# Side-chain chemistry of a nanobody against UPF0235 protein A2X36_14410

How do you cover exposed hydrophobic side chains on a set of strands when lysines, arginines and acidic residues lie right beside them? That is the problem at this site on UPF0235 protein A2X36_14410, from unclassified Elusimicrobiota. Nothing here is measured in a lab: structures are predicted, and each effect is judged by computation.

Target sequence: MTGVPPRIEAAVFLKLRVHPGSKKDSIAKTGPDRYEISVRAPAENGRANAACLDLLGRELGVPPRSIRLIKGGKSPSKIVEVLQR

Starting nanobody: QVQLQESGGGSVQPGGSLTLSCAASGYTDSIYLIGWFRQAPGKENEGVAAILTETGSATYADSVKGRFTISRDNAKDTVYLRMNSLKPEDTAIYYCASKSADDDDPNEYGYWGQGTQVTVSS

Folding the sequences together gives this model.
């Protein structure tokens, strides 16, 4: 296959490393499309996932509804989709 | 560590239909997106359709909207491209490609199939 494939989706994907049950909420960019995120919320019942998306939304300046967890729902290593306007 | 194999290509007359398959093998649990691309003679690659494997959410190029449908089987190892109302302009080699959570760059397709020929002519 030659050339760079064209984009056909309206989204950007990010890789996250998430630490639930932390003492404080924090977020750090660790690479071009990578973030490490700590949240106070525990892992149970999707609470860490929801807190993670809220914190990432604030960091990126987008509403949390523009960020969708697409892989890693029960894993600290996650892929999210950031929907472009 | 992902292998993709296209099948289902062939020759049809204008207005006809074909369904392409993309079978994934290897470390398929990490795949989160599969896309179809095509390259006609003398033209650049263009994206055709893509599907998020977990949700089934699909996107399409404007040139194929309403004619092509991307889908997946229940086992999530095979993705289909149903192509209806085919036109001579759809003649191309069709490739499937995947994005995996194990790939370093989440915005690049890390694995590609070998391609399958679709020819639409009288």
């Amino acid at each position: 296959m030659t050339g760079v494939p064209p984009r056909i989706e309206a989204a950007v994907f990010l890789k996250l490393r998430v630490h639930p049950g932390s003492k404080k909420d924090s977020i750090a960019k660790t690479g071009p499309d990578r973030y490490e995120i700590s949240v106070r919320a525990p892992a149970e019942n999707g609470r860490a996932n929801a807190a993670c998306l809220d914190l990432l939304g604030r960091e990126l300046g987008v509403p949390p509804r523009s960020i969708r967890l697409i892989k890693g729902g029960k894993s600290p290593s996650k892929i999210v989709e950031v929907l472009q306007r | 560590q992902v292998q993709l194999q296209e099948s289902g290509g062939g020759s049809v007359q204008p207005g006809g239909s074909l369904t392409l398959s993309c079978a994934a093998s290897g470390y398929t649990d990490s795949i989160y997106l599969i896309g179809w691309f095509r390259q006609a003679p003398g033209k650049e690659n263009e994206g055709v359709a893509a599907i998020l494997t977990e949700t089934g959410s699909a996107t399409y190029a404007d040139s194929v909207k309403g004619r092509f449908t991307i889908s997946r089987d229940n086992a999530k190892d095979t993705v289909y491209l149903r192509m209806n109302s085919l036109k001579p302009e759809d003649t191309a080699i069709y490739y499937c490609a995947s994005k995996s959570a194990d790939d370093d760059d989440p915005n690049e397709y890390g694995y590609w199939g070998q391609g399958t020929q679709v020819t639409v002519s009288s």

Numbering runs sequentially along each chain, without an antibody scheme. Each round starts from, and is compared with, the best design so far.

## Round 1: E54F

Binder Glu54 in CDR2 forms a salt bridge with target Lys71. Phenylalanine here is predicted to weaken binding greatly, so Glu54 stays. The variant has no reliable pose, but a likely cause is that the ring cannot balance the lysine's charge.

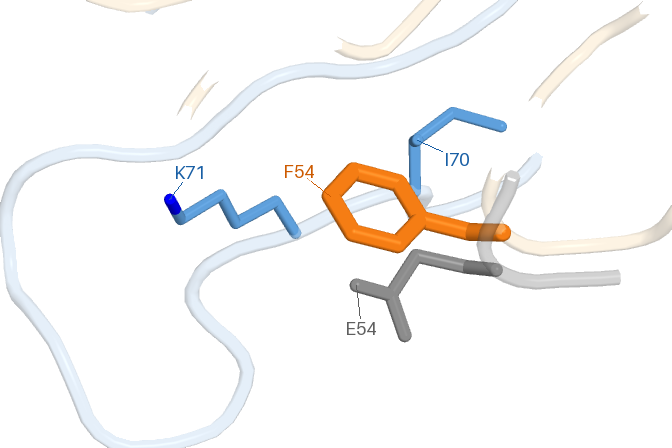
E54F beside target Ile70 and Lys71, with the old side chain gray, the new one orange and target residues blue. These views use one predicted model apiece and draw its polar contacts as dashes; only those that persist from model to model count as bonds in the text.

## Round 2: T59A+Y109T

In CDR2, Thr59 hydrogen-bonds to the backbone of target Ile8 and rests against Glu9, which also accepts a hydrogen bond from CDR3 Tyr109. Predicted binding is sharply reduced, and the pair is dropped. The new contacts are uncertain. Shorter side chains may leave this target loop unsupported, though neither substitution can be blamed alone.

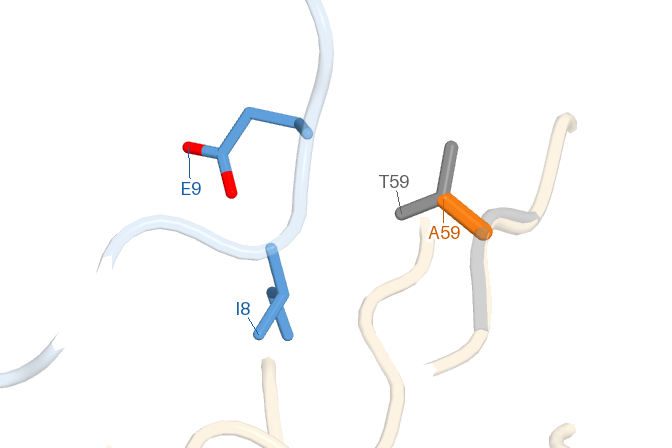
T59A overlaid on the earlier pose, with target Ile8 and Glu9.

## Round 3: K99I+D104Y

Both positions are in CDR3: Lys99 pairs with target Glu9, and Asp104 has a backbone hydrogen bond with target Arg34. The combination is predicted to impair binding and is not kept. No dependable pose emerges. Losing the salt bridge is a plausible cost, but so is adding a bulky tyrosine.

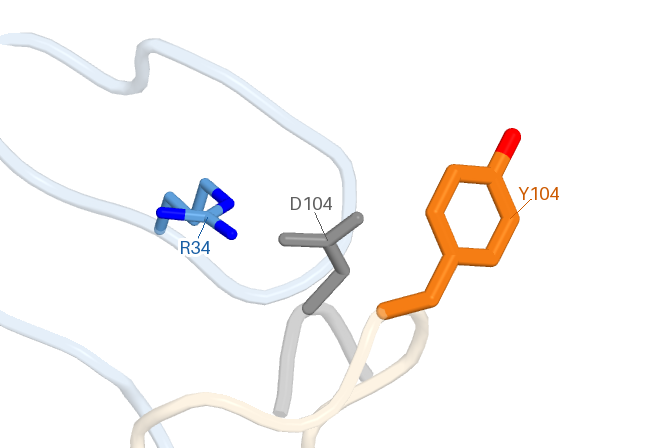
D104Y overlaid on the earlier pose, with target Arg34.

## Round 4: L52I

CDR2 Leu52 lies against target Phe13. With isoleucine, predicted binding is essentially unchanged, so leucine remains. Ile52 leans on target Ile70 instead, apparently trading one hydrophobic contact for a comparable one.

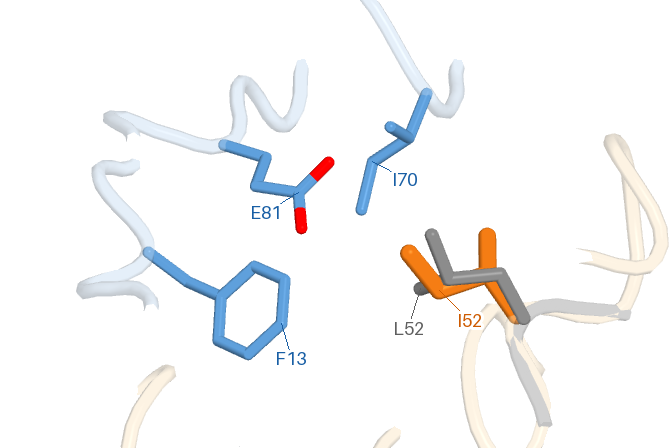
L52I with target Phe13, Ile70 and Glu81.

## Round 5: L52E

The same leucine, next to target Phe13, now becomes glutamate. Predicted binding is reduced, and Leu52 again stays. The placement is unclear, but a carboxylate probably sits poorly among hydrophobic side chains and near target Glu81.

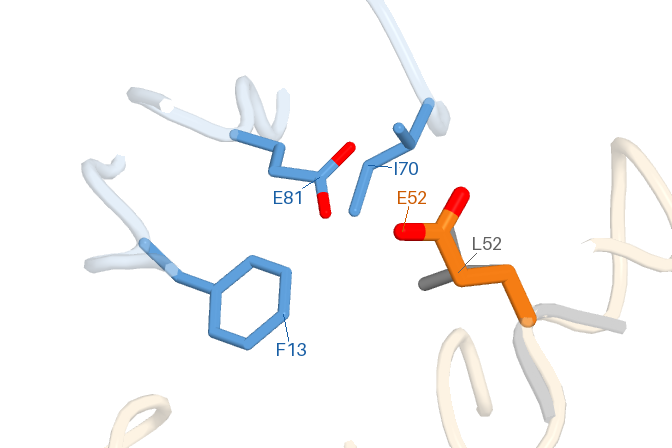
L52E overlaid on the earlier pose, with target Phe13, Ile70 and Glu81.

## Round 6: D29T+I31T

Asp29 and Ile31 in CDR1 each have a backbone hydrogen bond with target Lys71. Two threonines are predicted to weaken binding and are discarded. There is no trustworthy pose, and backbone bonds alone do not explain the result. The loop's shape or lost negative charge might matter.

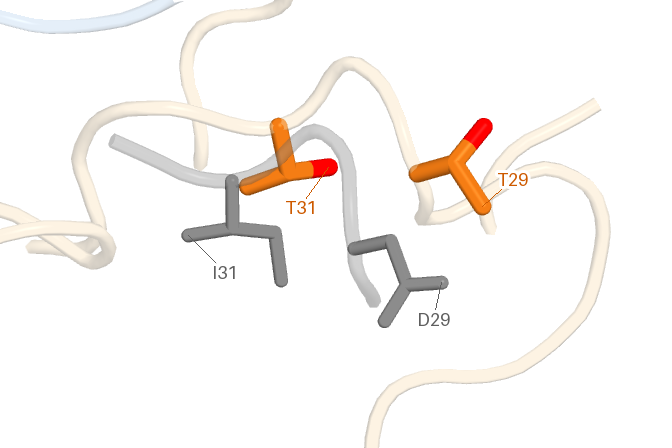
D29T+I31T, with no target residue near enough to draw.

## Round 7: D103G+N107G

In CDR3, Asp103 has a backbone hydrogen bond with target Lys15. Binder Asn107 contacts target Phe13 and hydrogen-bonds to its backbone and to target Asp33. Predicted binding is greatly reduced, so both originals stay. The complex cannot be placed reliably. Glycines remove the asparagine's amide and may also loosen the loop, effects that cannot be separated here.

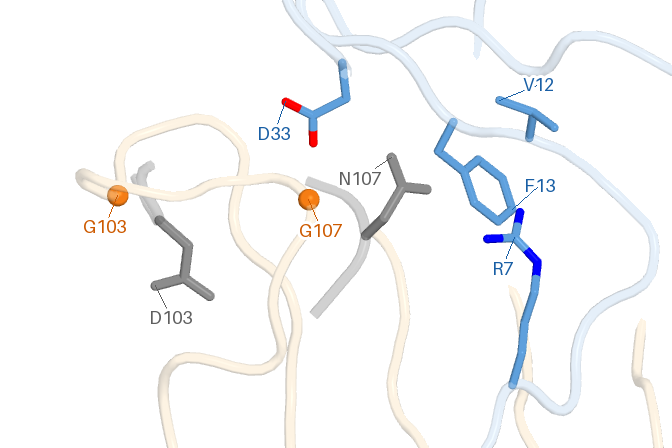
D103G+N107G with target Arg7, Val12, Phe13 and Asp33.

## Round 8: Y32F

CDR1 Tyr32 nestles among target Phe13, Ile70, Lys71 and Ile79. Removing its hydroxyl is predicted to strengthen binding, and Y32F is carried forward. Phe32 keeps the same neighbors, which suggests that this largely nonpolar patch prefers a plain ring. The gain comes despite binder Tyr109 losing its hydrogen bond to target Glu9.

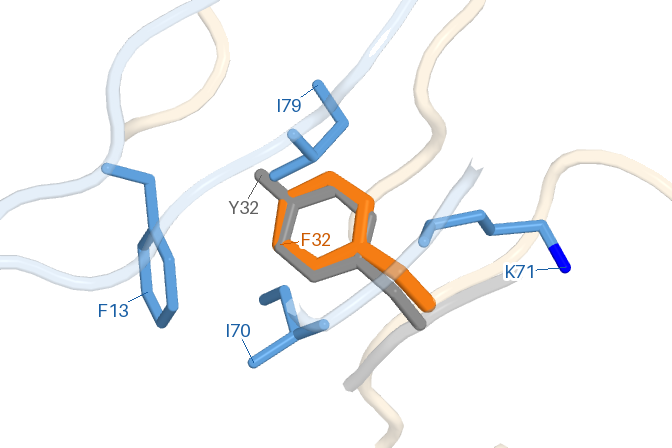
Y32F among target Phe13, Ile70, Lys71 and Ile79.

## Round 9: I31Q+N107T

CDR1 Ile31 now only grazes target Lys71, while CDR3 Asn107 still engages target Phe13 and Asp33. This pair is predicted to impair binding severely and is set aside. Without a clear pose, one can only suspect that threonine fails to reproduce the asparagine's hydrogen bonds. Gln31 may also contribute.

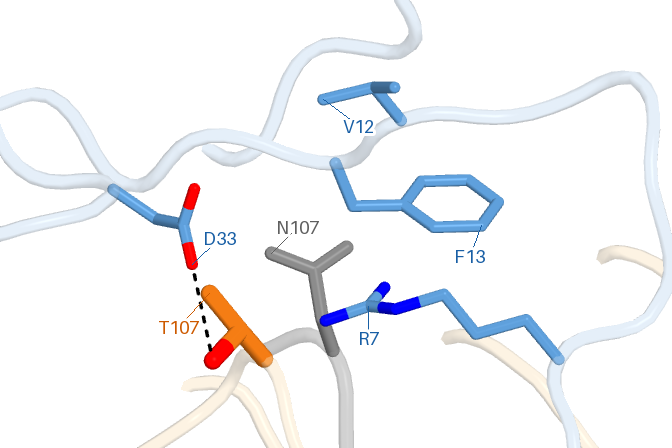
N107T with target Arg7, Val12, Phe13 and Asp33.

## Round 10: F32V+T59N

Binder Phe32 covers target Phe13, Ile70, Lys71 and Ile79, whereas binder Thr59 now just brushes target Ile8 and Glu9. Predicted binding is much reduced, and neither substitution is kept. The new geometry is uncertain. Valine is probably too small to replace the ring, although the effect of Asn59 is not isolated.

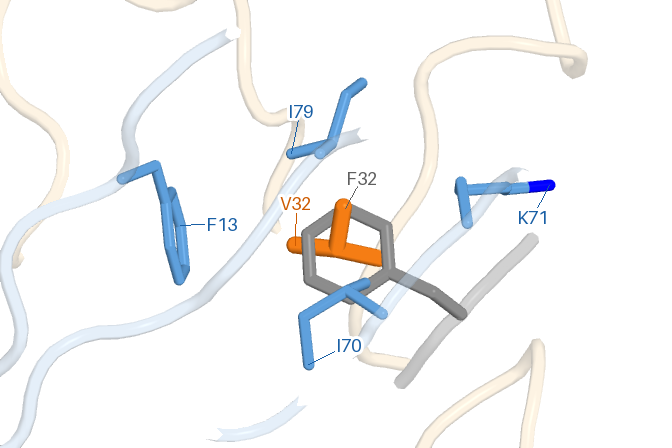
F32V with target Phe13, Ile70, Lys71 and Ile79.

## Round 11: T55V

Thr55 in CDR2 has no consistent contact with the target. With valine, predicted binding is improved, and T55V joins Y32F in the best design so far.

Val55 lightly touches target Arg68, Leu69 and Ile70. Binder Ser57 gains a hydrogen bond to Arg68, and binder Tyr109 regains its bond to target Glu9. Swapping a hydroxyl for a methyl may help CDR2 settle against the strand.

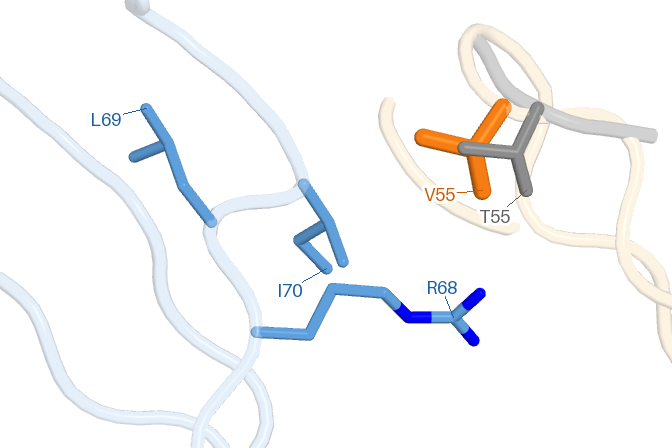
T55V beside target Arg68, Leu69 and Ile70.

## Round 12: A101E

CDR3 Ala101 has a backbone hydrogen bond with target Lys15 and touches target Ile79. Glutamate leaves predicted binding about the same, so alanine stays. Glu101 retains both contacts and forms a salt bridge with target Lys71, while binder Glu54 loses its own. The lysine seems merely to change partners.

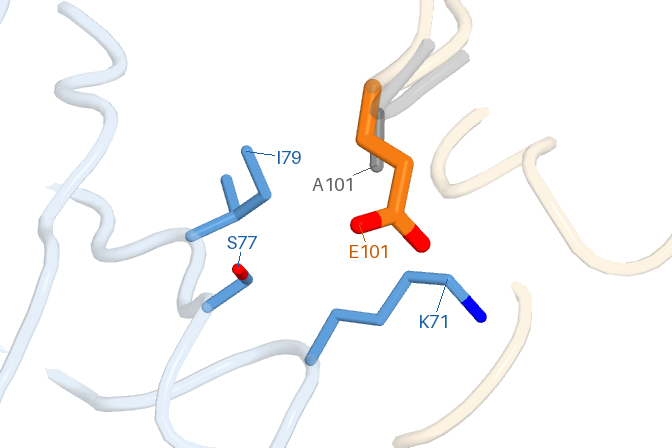
A101E with target Lys71, Ser77 and Ile79.

## Round 13: T59V

Binder Thr59 has only marginal contact with target Ile8 and Glu9. Predicted binding is effectively unchanged by valine, which is not adopted. Val59 sits against both residues, suggesting that a similarly shaped side chain can do without the hydroxyl.

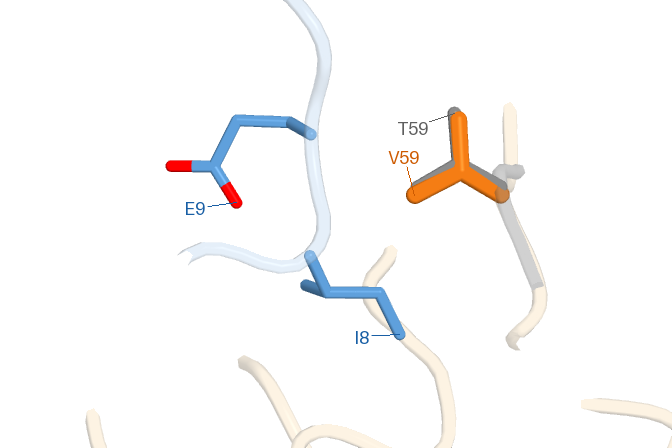
T59V with target Ile8 and Glu9.

## Round 14: I31L

CDR1 Ile31 scarcely reaches target Lys71. Leucine makes no appreciable difference to predicted binding, and Ile31 remains. Leu31 is just as peripheral. Binder Asn45, Thr59 and Pro106 gain contacts with target Met1, Ile8 and Leu14, respectively, so extra contacts need not mean a better design.

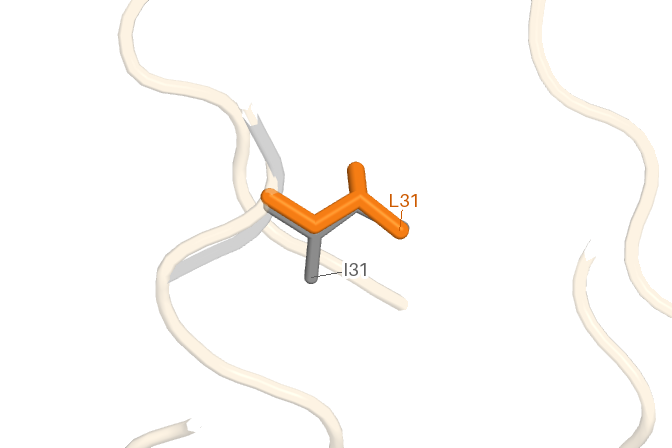
I31L, with no target residue close enough to show.

## Round 15: D102E

Asp102 in CDR3 makes glancing contact with target Lys15. Predicted binding is about unchanged with the longer acid, so aspartate is retained. Glu102 also only skims the lysine, and its added reach apparently finds nothing useful.

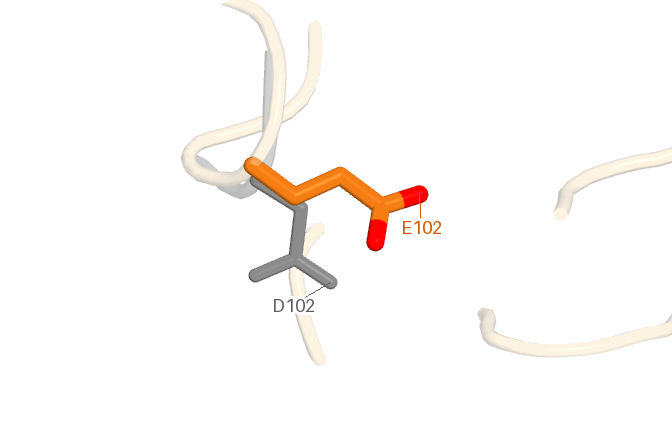
D102E, with no target residue within drawing range.

## Round 16: L52R+S57R

In CDR2, Leu52 now contacts target Phe13 and Ile70, and Ser57 hydrogen-bonds to target Arg68. Two arginines are predicted to improve binding, and both are kept.

Each forms a salt bridge with target Glu81. Arg52 also lies along target Ile70 and hydrogen-bonds to the backbone of target Glu9, while Arg57 rests against target Arg68 despite their like charges. Binder Leu33 and Tyr109 gain packing against Glu9, and binder Glu54 bonds to the backbone of target Gly72. Pairing with Glu81 plausibly outweighs the repulsion, which fits the opposite result for L52E, but neither arginine is tested alone.

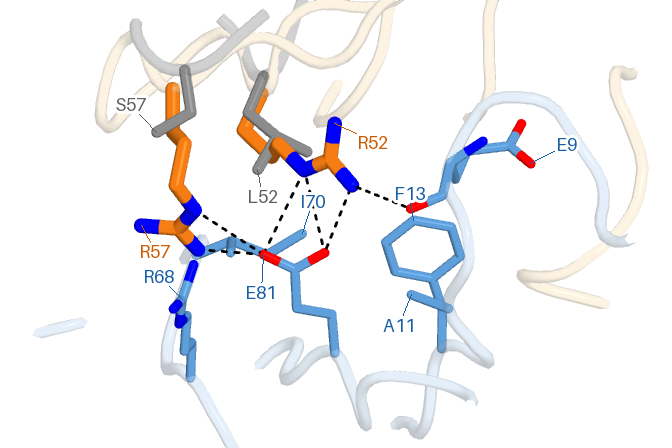
L52R+S57R with target Glu9, Ala11, Phe13, Arg68, Ile70 and Glu81.

## The overall best: Y32F+L52R+T55V+S57R

Predicted binding is greatly improved over the starting nanobody, and the interface is modelled with confidence.

Final sequence: QVQLQESGGGSVQPGGSLTLSCAASGYTDSIFLIGWFRQAPGKENEGVAAIRTEVGRATYADSVKGRFTISRDNAKDTVYLRMNSLKPEDTAIYYCASKSADDDDPNEYGYWGQGTQVTVSS

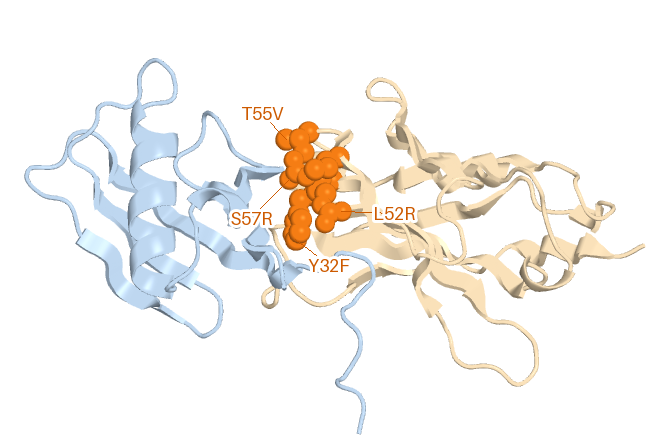
The final complex, with the target pale blue, the binder pale orange and the substituted side chains as orange spheres.

## What this target wants from a binder

The predictions favor a nonpolar center bordered by matched charges. On the binder, that means phenylalanine at 32 over target Phe13, Ile70 and Ile79, and valine at 55 beside Ile70. Around them, they favor an acid at 54 for target Lys71 and arginines at 52 and 57, taken together, for target Glu81.

In CDR3, the predictions support keeping Lys99 and Tyr109 facing target Glu9, Asn107 against target Phe13, and Asp103 and Asp104 near target Lys15 and Arg34, though all that evidence comes from paired substitutions. Conservative changes at binder positions 31, 59 and 102 appear tolerated but bring no gain.

They argue against an acid at 52 or phenylalanine at 54 and, less directly, against shrinking residue 32 or putting glycines at 103 and 107. A second acid for target Lys71 adds no predicted benefit when it simply displaces the first.